The target is a thioredoxin family protein from an Actinomycetes bacterium.

Target sequence: MSTAPGRTVRVEILARRDCPSRDLAISLVDEAIFATGVPARVEMIDVVTEEQARRRRFLGSPSVRVDGRDVDPWADGRTDYSLSTRIYRTERGLAGGPDVGWIGAALVHAAELAAAGGT

Starting binder sequence: DDEEKEFLDQLIPILQEIVDVLDEELKEEFIPTFEQNKEDGTVVVKVLSDKGKVFEIVLSMDNLDLSKEELKKKLEEGIKGGKGEIKLNLPLQ

Predicted starting complex, target first:
């Protein structure tokens, strides 16, 4: 259920320029926003060098973050930052992008925090 | 890039078989990442388990016809080495 908007939820799609799954990531984010009805602002971020990947804590291309948090439950605790191609382990098998349900859950959680007055 | 997309589409089933074998042999859950060395065509796959194990597997781009049984046998041999590193060198096309 949508919450009242206090602040717009931010979604970041991070990818290297030649990422073969860039369009997939965009499509999954669009699908999750549509399914949840959570108002969100989507930003595309290019990661170009290995140094940038380390500084941004980039686990590979593409990555999807909601309010700065990676949507993949597996992301917590990982520190293998690189310009690598990221493969996601989903209930349906390995994929080139995150599960749309993870993005949806992250959007709903972010909206709940915004409604609760979190800073 | 159409060529990188085709490569990824061909690689994912191979990665799925690798993860299936590792999961079963070690009773852990593994996630792969990969990086392609464009100069020599090798692919380095790093697999990370939910228990903190890391394996590194080196693949060539031309081994898309390897049978499920052949891949499983090679992985089982590498795992039995008992090390956190597995080197599987597959020929380039």
């Amino acid at each position: 259920m949508s919450t009242a908007p206090g602040r717009t939820v931010r979604v970041e799609i991070l990818a290297r320029r030649d990422c073969p799954s860039r369009d997939l990531a965009i499509s999954l984010v669009d699908e999750a926003i549509f399914a949840t009805g959570v108002p969100a602002r989507v930003e595309m971020i290019d990661v170009v060098t290995e140094e940038q990947a380390r500084r941004r804590r980039f686990l590979g291309s593409p990555s999807v973050r909601v309010d700065g948090r990676d949507v993949d439950p597996w992301a917590d605790g990982r520190t293998d930052y690189s310009l690598s191609t990221r493969i996601y382990r989903t209930e349906r098998g390995l994929a080139g992008g995150p599960d749309v349900g993870w993005i949806g859950a992250a959007l709903v959680h972010a909206a709940e925090l915004a409604a609760a007055g979190g800073t | 890039d159409d060529e990188e997309k085709e490569f990824l589409d061909q690689l994912i089933p191979i990665l799925q078989e690798i993860v299936d074998v590792l999961d079963e042999e070690l009773k852990e859950e593994f996630i792969p990442t990969f990086e392609q060395n464009k100069e020599d065509g090798t692919v380095v796959v790093k697999v990370l388990s939910d228990k903190g194990k890391v394996f590194e597997i080196v693949l060539s781009m031309d081994n898309l016809d390897l049978s499920k049984e052949e891949l499983k046998k090679k992985l089982e041999e590498g795992i039995k080495g008992g090390k956190g590193e597995i080197k599987l060198n597959l020929p380039l096309q």

All structures and binding outcomes described here came from a prediction model and were not measured.

## Mutant 1: Ile12Tyr

Ile12, in the binder's first helix, packed against Leu94 and Ala95 in a target loop. Replacing it with tyrosine was predicted to impair binding severely. The model could not place the mutant with confidence, suggesting that a large aromatic ring did not fit there. The starting design was kept.

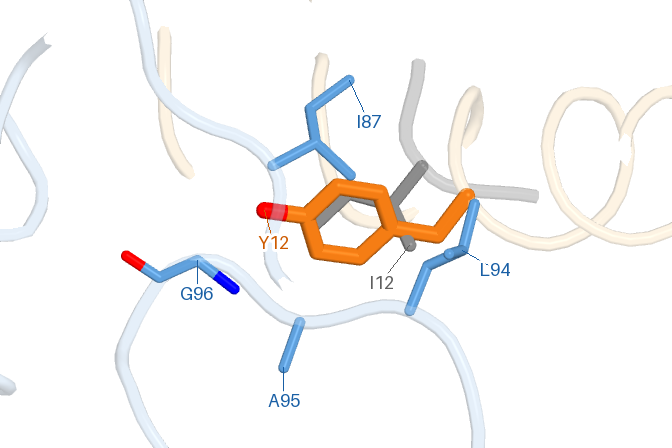
Ile12Tyr near target Ile87, Leu94, Ala95 and Gly96, with the old side chain in gray, the new one in orange and target residues in blue. Only one of the repeated predictions is pictured each time, with dashes for its possible hydrogen bonds; the description keeps to bonds found in a majority of the models.

## Mutant 2: Ile31Met

Ile31, on the binder's first strand, lay against the target's Trp74 and Arg89. The methionine mutant outperformed the starting design in silico and became the best design so far.

Met31 kept the Trp74 contact, perhaps settling more easily against the ring because it is flexible and unbranched. Elsewhere, binder Leu8 and Ile12 gained packing on target Thr85 and Ile87, respectively, and binder Glu35 was no longer close to the like-charged target Glu50. The benefit may therefore have been partly indirect.

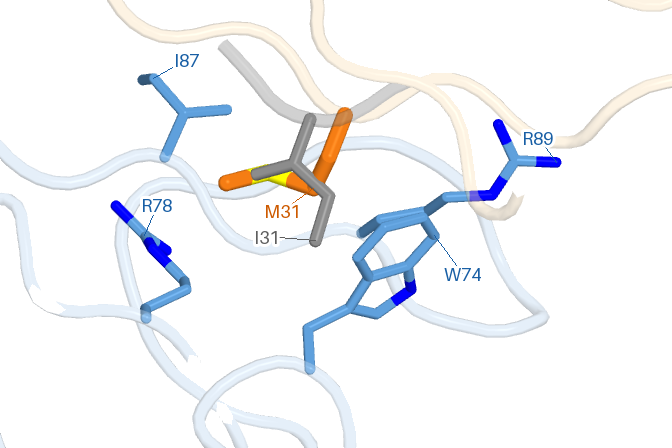
Ile31Met beside target Trp74, Arg78, Ile87 and Arg89.

## Mutant 3: Leu8Ile+Asp23Phe+Phe30His+Asp50Glu

In the binder's helix, Leu8 packed on target Pro20 and Thr85, and Asp23 formed a salt bridge with target Arg89. Phe30 hydrogen-bonded to that arginine through its backbone, while Asp50 grazed target Trp74.

This mutant scored far below the best design so far, with no reliable bound arrangement. Phenylalanine cannot form a salt bridge, which offers one explanation, but any of the mutations could have contributed.

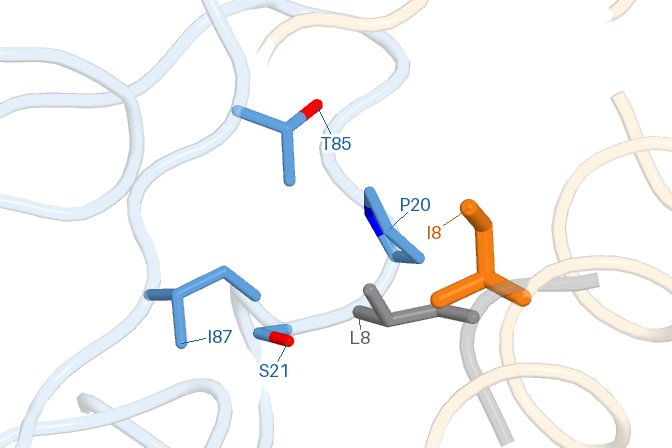
Leu8Ile, overlaid on the earlier design's pose, with target Pro20, Ser21, Thr85 and Ile87.

## Mutant 4: Asp1Ser+Glu29Lys+Phe34Tyr+Leu48Val

Binder Asp1 and Leu48 only brushed the target, at Asp18 and Trp74 respectively. Glu29, in a loop, rested on target Trp74 and Arg89, and Phe34, on the first strand, covered target Thr85 and Ile87. The combination was expected to enhance affinity, and all four mutations were carried forward.

Tyr34 preserved the aromatic packing. Its backbone hydrogen-bonded to that of target Thr85, as binder Pro32 now did to target Ile87. Binder Val48 reached target Asp80, and Val19 met target Leu94. Lys29 retained the old contacts despite sharing Arg89's charge, while Ser1 made no lasting contact. Better pairing of the strands may have outweighed that repulsion and the return of binder Glu35 to target Glu50, though no single mutation could be credited.

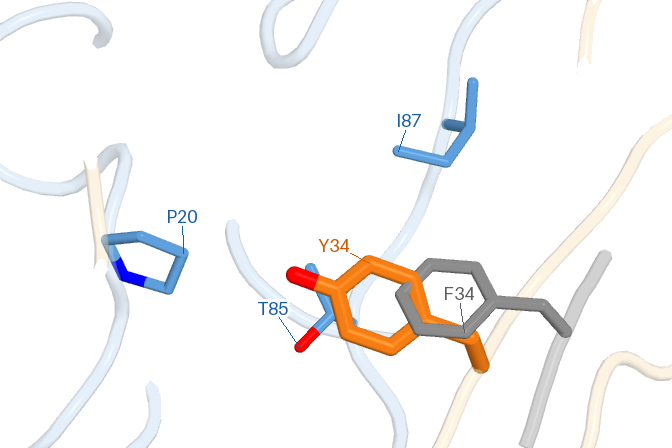
Phe34Tyr with target Pro20, Thr85 and Ile87.

## Mutant 5: Lys5Ile+Ile12Arg+Asp23Glu+Glu35Ser

Binder Lys5 skimmed target Pro20, Ile12 packed on Leu94 and Ala95, and Asp23 paired with Arg89. Glu35 sat against target Ser84, near Glu50. By the model, the mutant was much less likely to bind than the best design so far.

Ile5 packed on Pro20 and Glu23 kept the salt bridge, but Ser35 hardly reached the target. Arg12 traded nonpolar packing for a hydrogen bond to Leu94's backbone, and binder Val19 lost Leu94. Weaker hydrophobic cover of this loop was a plausible cause.

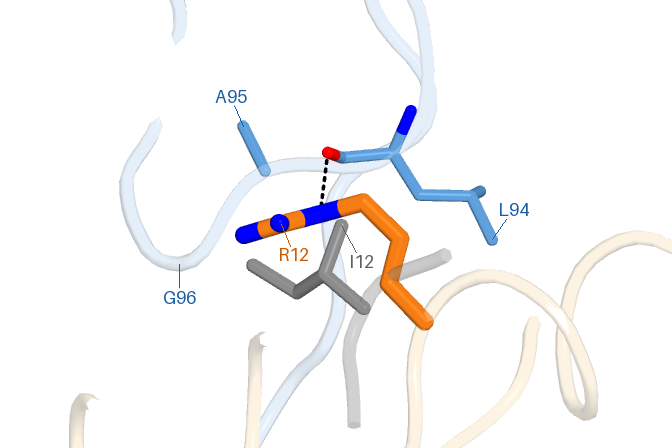
Ile12Arg next to target Leu94, Ala95 and Gly96.

## Mutant 6: Tyr34Leu

The binder's Tyr34 lay across target Thr85 and Ile87, with a backbone hydrogen bond to Thr85. Leucine here underperformed the best design so far in silico.

Leu34 held on to Thr85 but missed Ile87, and the backbone bond between binder Pro32 and Ile87 disappeared. An aromatic ring probably spanned this stretch of target strand better than a smaller aliphatic group.

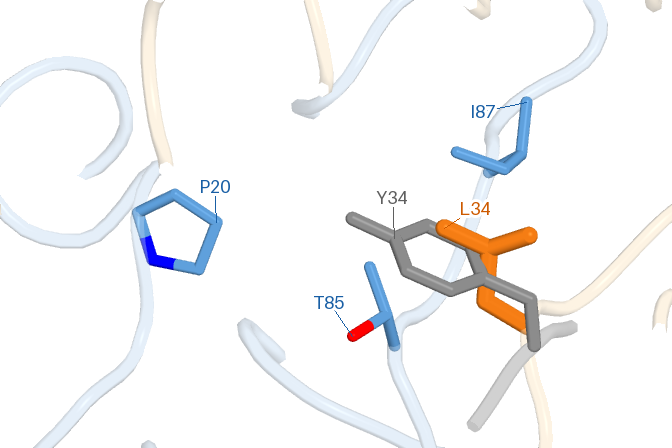
Tyr34Leu with target Pro20, Thr85 and Ile87.

## Mutant 7: Phe30Arg+Tyr34Met+Glu35Asp+Asp50Glu

Along the binder's first strand, Phe30's backbone bonded to target Arg89, Tyr34 covered Thr85 and Ile87, and Glu35 touched Ser84. Binder Asp50 lay at the edge of target Trp74. These mutations were expected to reduce affinity sharply and were dropped.

Arg30 lost the backbone bond, possibly through repulsion from Arg89. Met34, like leucine, failed to pack on Ile87, while Asp35 and Glu50 of the binder made only glancing contact. The strand seemed to have loosened at both ends.

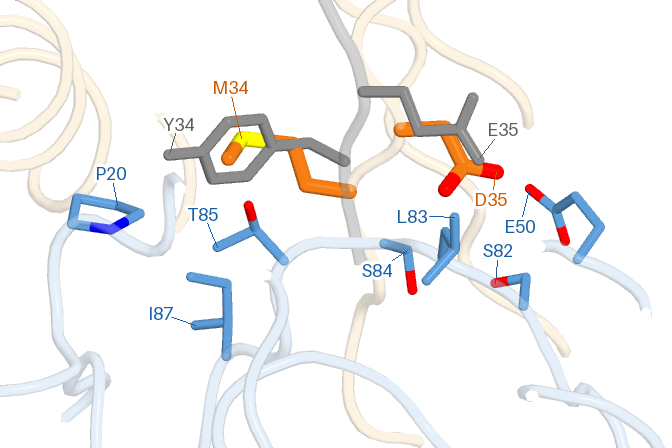
Tyr34Met and Glu35Asp with target Pro20, Glu50, Ser82, Leu83, Ser84, Thr85 and Ile87.

## Mutant 8: Gln16Tyr

Gln16, in the binder's helix, both packed on target Leu94 and hydrogen-bonded to its backbone. With tyrosine in its place, the design scored far below the best so far.

Tyr16 still touched Leu94, but the hydrogen bond was gone, and binder Val19 and Pro32 lost their packing on that leucine. Glutamine's slim amide probably secured the loop while leaving room for its neighbors.

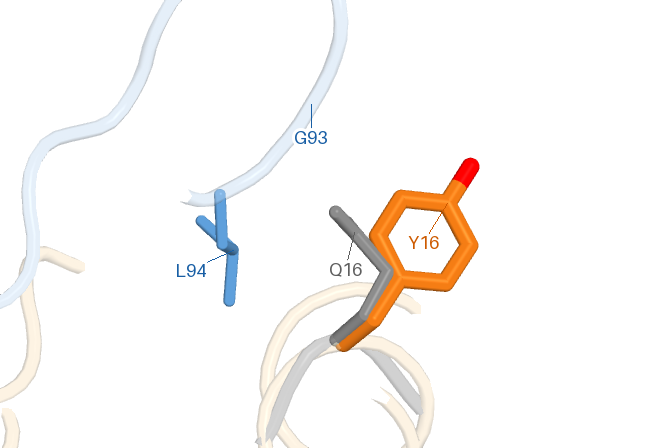
Gln16Tyr beside target Gly93 and Leu94.

## Mutant 9: Ile12Met+Val19Pro+Asp23Asn+Glu35Arg

Binder Ile12 and Val19 both packed on target Leu94, with Ile12 also reaching Ala95. Asp23 bridged to target Arg89, and Glu35 lay against Ser84, close to Glu50. The model predicted a large impairment of binding.

Met12 kept only Leu94, Pro19 left it, and binder Gln16 lost its hydrogen bond. Neither Asn23 nor Arg35 made a stable contact, so a positive charge at 35 did not guarantee pairing with Glu50. Proline, which lacks a backbone amide hydrogen, may also have distorted the helix.

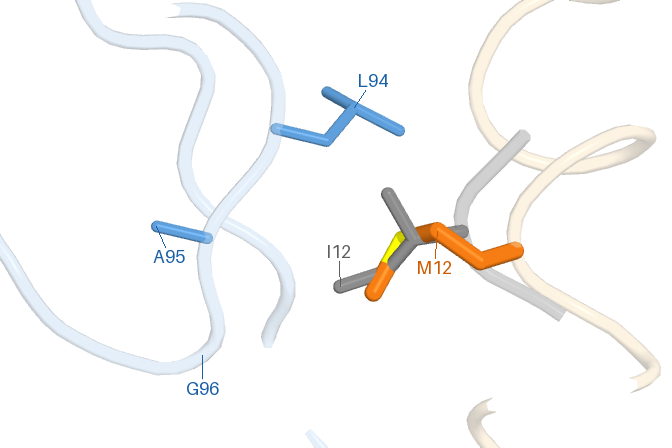
Ile12Met near target Leu94, Ala95 and Gly96.

## Mutant 10: Gln10Lys

Gln10 sat in the binder's helix without any persistent target contact. Lysine left predicted binding essentially unchanged and was not retained. It made no steady contact either, which probably explains why the added charge mattered so little.

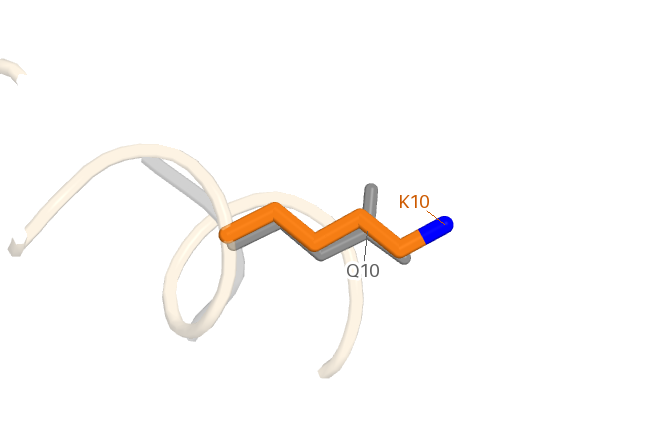
Gln10Lys, with no target residue close enough to be drawn.

## Mutant 11: Leu15Tyr

Leu15 extended from the binder's helix onto target Ile87. The tyrosine mutant was far less likely to bind, by the model, than the best design so far. No confident complex emerged. As at position 12, a bulky ring may have crowded the space between helix and target.

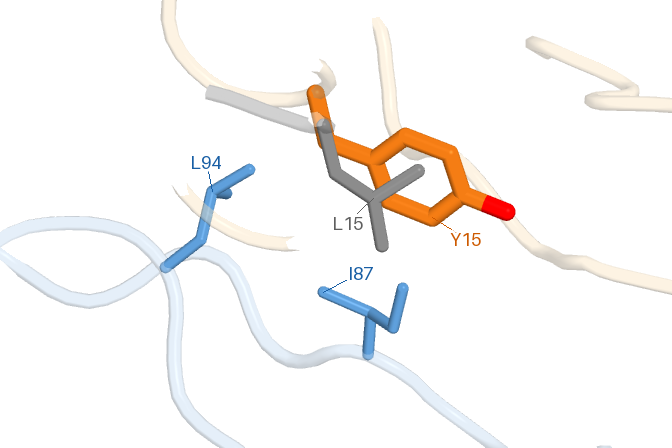
Leu15Tyr with target Ile87 and Leu94.

## Mutant 12: Leu8Ile+Ile12Leu+Asp23Asn+Glu35Gln

Binder Leu8 contacted target Pro20, Ile12 contacted Leu94 and Ala95, Asp23 paired with Arg89, and Glu35 touched Ser84 near Glu50. The mutant underperformed badly in silico, and its placement on the target was uncertain.

Each swap was chemically conservative, but together they altered the branching of two packing residues and removed the charge needed for the salt bridge. Their separate effects could not be told apart.

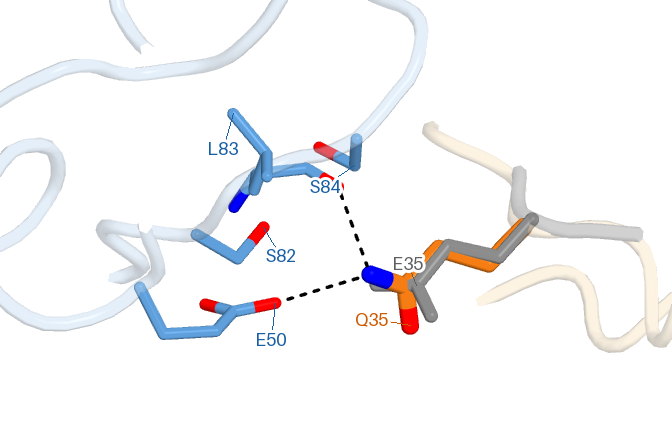
Glu35Gln with target Glu50, Ser82, Leu83 and Ser84.

## Mutant 13: Glu4Ala+Leu8Asn+Glu35Lys+Val44Glu

Binder Glu4 lay near the acidic target Asp18 and, like Leu8, packed on Pro20. Glu35 faced target Glu50, another acid, while Val44, on the second strand, had no steady contact. This set was predicted to improve binding and became the best design so far.

Lys35 formed a salt bridge with Glu50 while staying on Ser84. Ala4 removed the charge near Asp18, which binder Ser1 now hydrogen-bonded. Ala4 and Asn8 both packed on Pro20, binder Ile12 took over Ile87 from Leu15, and Glu44 stayed clear of the target. Better charge matching was the likeliest reason, although no mutation was tested alone.

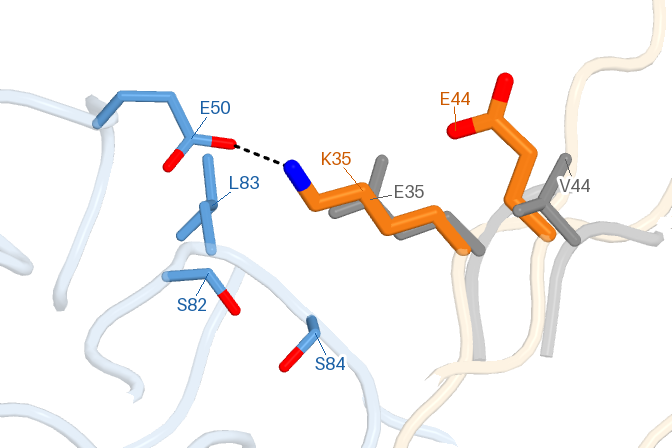
Glu35Lys and Val44Glu, with target Glu50, Ser82, Leu83 and Ser84 drawn.

## Mutant 14: Ala4Met+Leu15Met+Pro32Glu+Lys46Phe

Binder Ala4 rested on target Pro20, Leu15 lightly touched Ile87 and Leu94, and Lys46 had no regular partner. Pro32 packed on both Ile87 and Leu94 and shared a backbone hydrogen bond with Ile87.

A large drop in affinity was expected, and the model found no convincing pose. Putting a charged glutamate against that hydrophobic pair was a reasonable suspect, though not an isolated one.

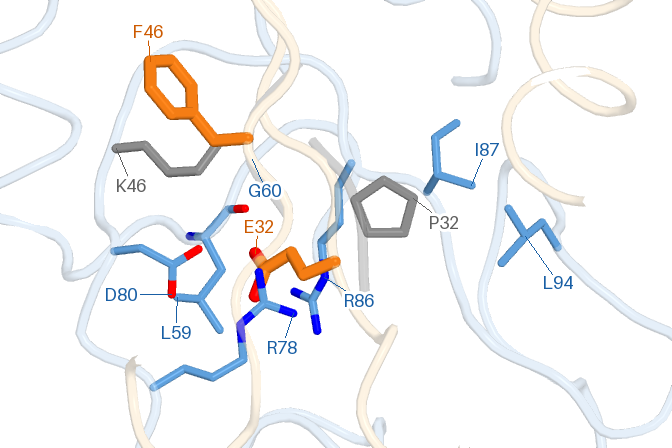
Pro32Glu and Lys46Phe, overlaid on the earlier design's pose, with target Leu59, Gly60, Arg78, Asp80, Arg86, Ile87 and Leu94.

## Mutant 15: Met31Val

By this stage, binder Met31 packed on target Trp74, Arg78 and Arg89. The valine mutant scored about level with the best design so far, and methionine stayed.

Val31 packed only on Arg89, but binder Lys29 no longer sat close to that arginine's charge. The effects may have offset each other. Since valine is branched like isoleucine, flexibility alone was unlikely to explain methionine's earlier advantage.

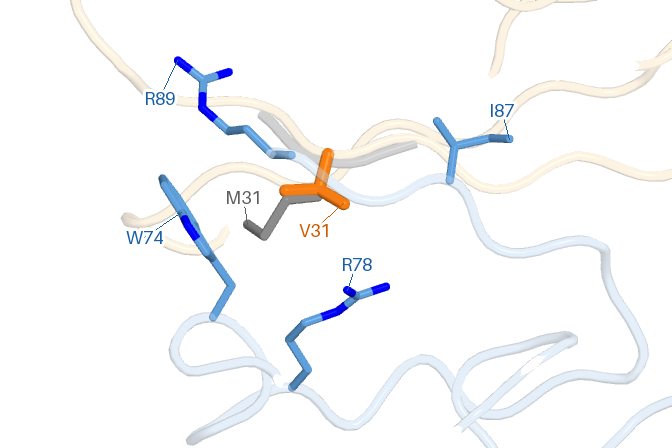
Met31Val beside target Trp74, Arg78, Ile87 and Arg89.

## Mutant 16: Leu15Ile+Pro32His+Lys35His+Asp50Asn

Binder Leu15 grazed target Ile87 and Leu94, where Pro32 packed closely. Lys35 paired with target Glu50, and binder Asp50 lay on target Trp74. The mutant scored far below the best design so far and could not be positioned reliably.

Histidine is bulkier and more polar than proline, and as a mostly neutral residue it is a poor substitute for lysine in a salt bridge. Either change, or the accompanying ones, could have been responsible.

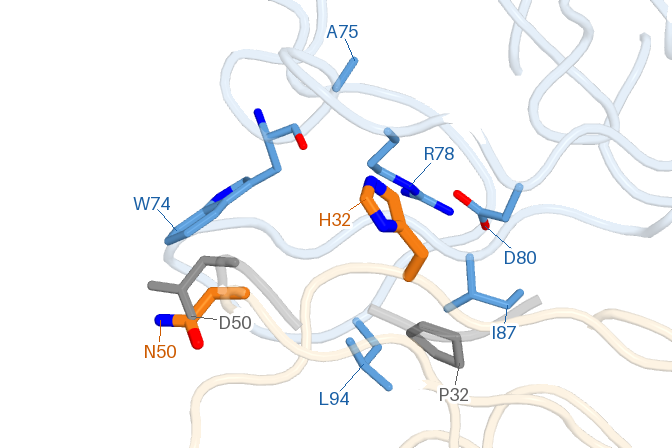
Pro32His and Asp50Asn, overlaid on the earlier design's pose, with target Trp74, Ala75, Arg78, Asp80, Ile87 and Leu94.

## The final design

Mutant 13 was the best overall, with a confidently modelled interface and predicted binding far above that of the starting design. It carried Asp1Ser+Glu4Ala+Leu8Asn+Glu29Lys+Ile31Met+Phe34Tyr+Glu35Lys+Val44Glu+Leu48Val.

Final binder sequence: SDEAKEFNDQLIPILQEIVDVLDEELKEKFMPTYKQNKEDGTVEVKVVSDKGKVFEIVLSMDNLDLSKEELKKKLEEGIKGGKGEIKLNLPLQ

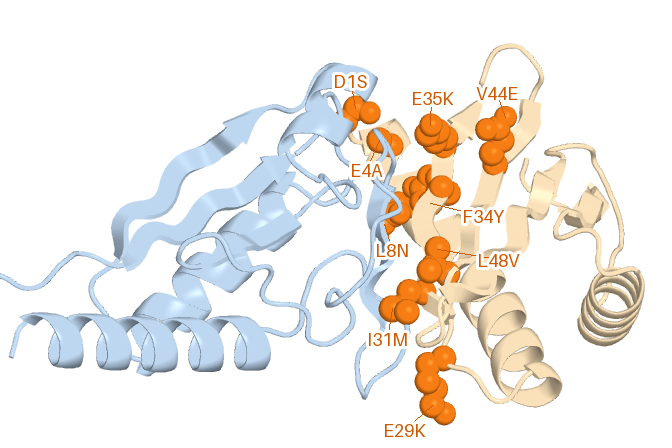
The final complex, with the target in pale blue, the binder in pale orange and side chains that differ from the start as orange spheres.

The predictions favored a binder strand paired with the target's Thr85 to Arg89 segment, alongside a helix covering target Ile87 and Leu94. On the strand, they favored an aromatic residue at 34 to span Thr85 and Ile87, and proline at 32, although proline was only replaced in combinations. Position 31 accepted methionine or valine. On the helix, they favored compact aliphatic residues, Ile12 and Leu15, with Gln16 hydrogen-bonding to the backbone of target Leu94.

Around this core, the preferred design matched the target's charges, with binder Asp23 against Arg89, Lys35 against Glu50, and small neutral residues at 1 and 4 near Asp18. These preferences were less certain because they came from combined mutations. The clearest changes to avoid were tyrosine at 12, 15 or 16 and loss of the ring at 34.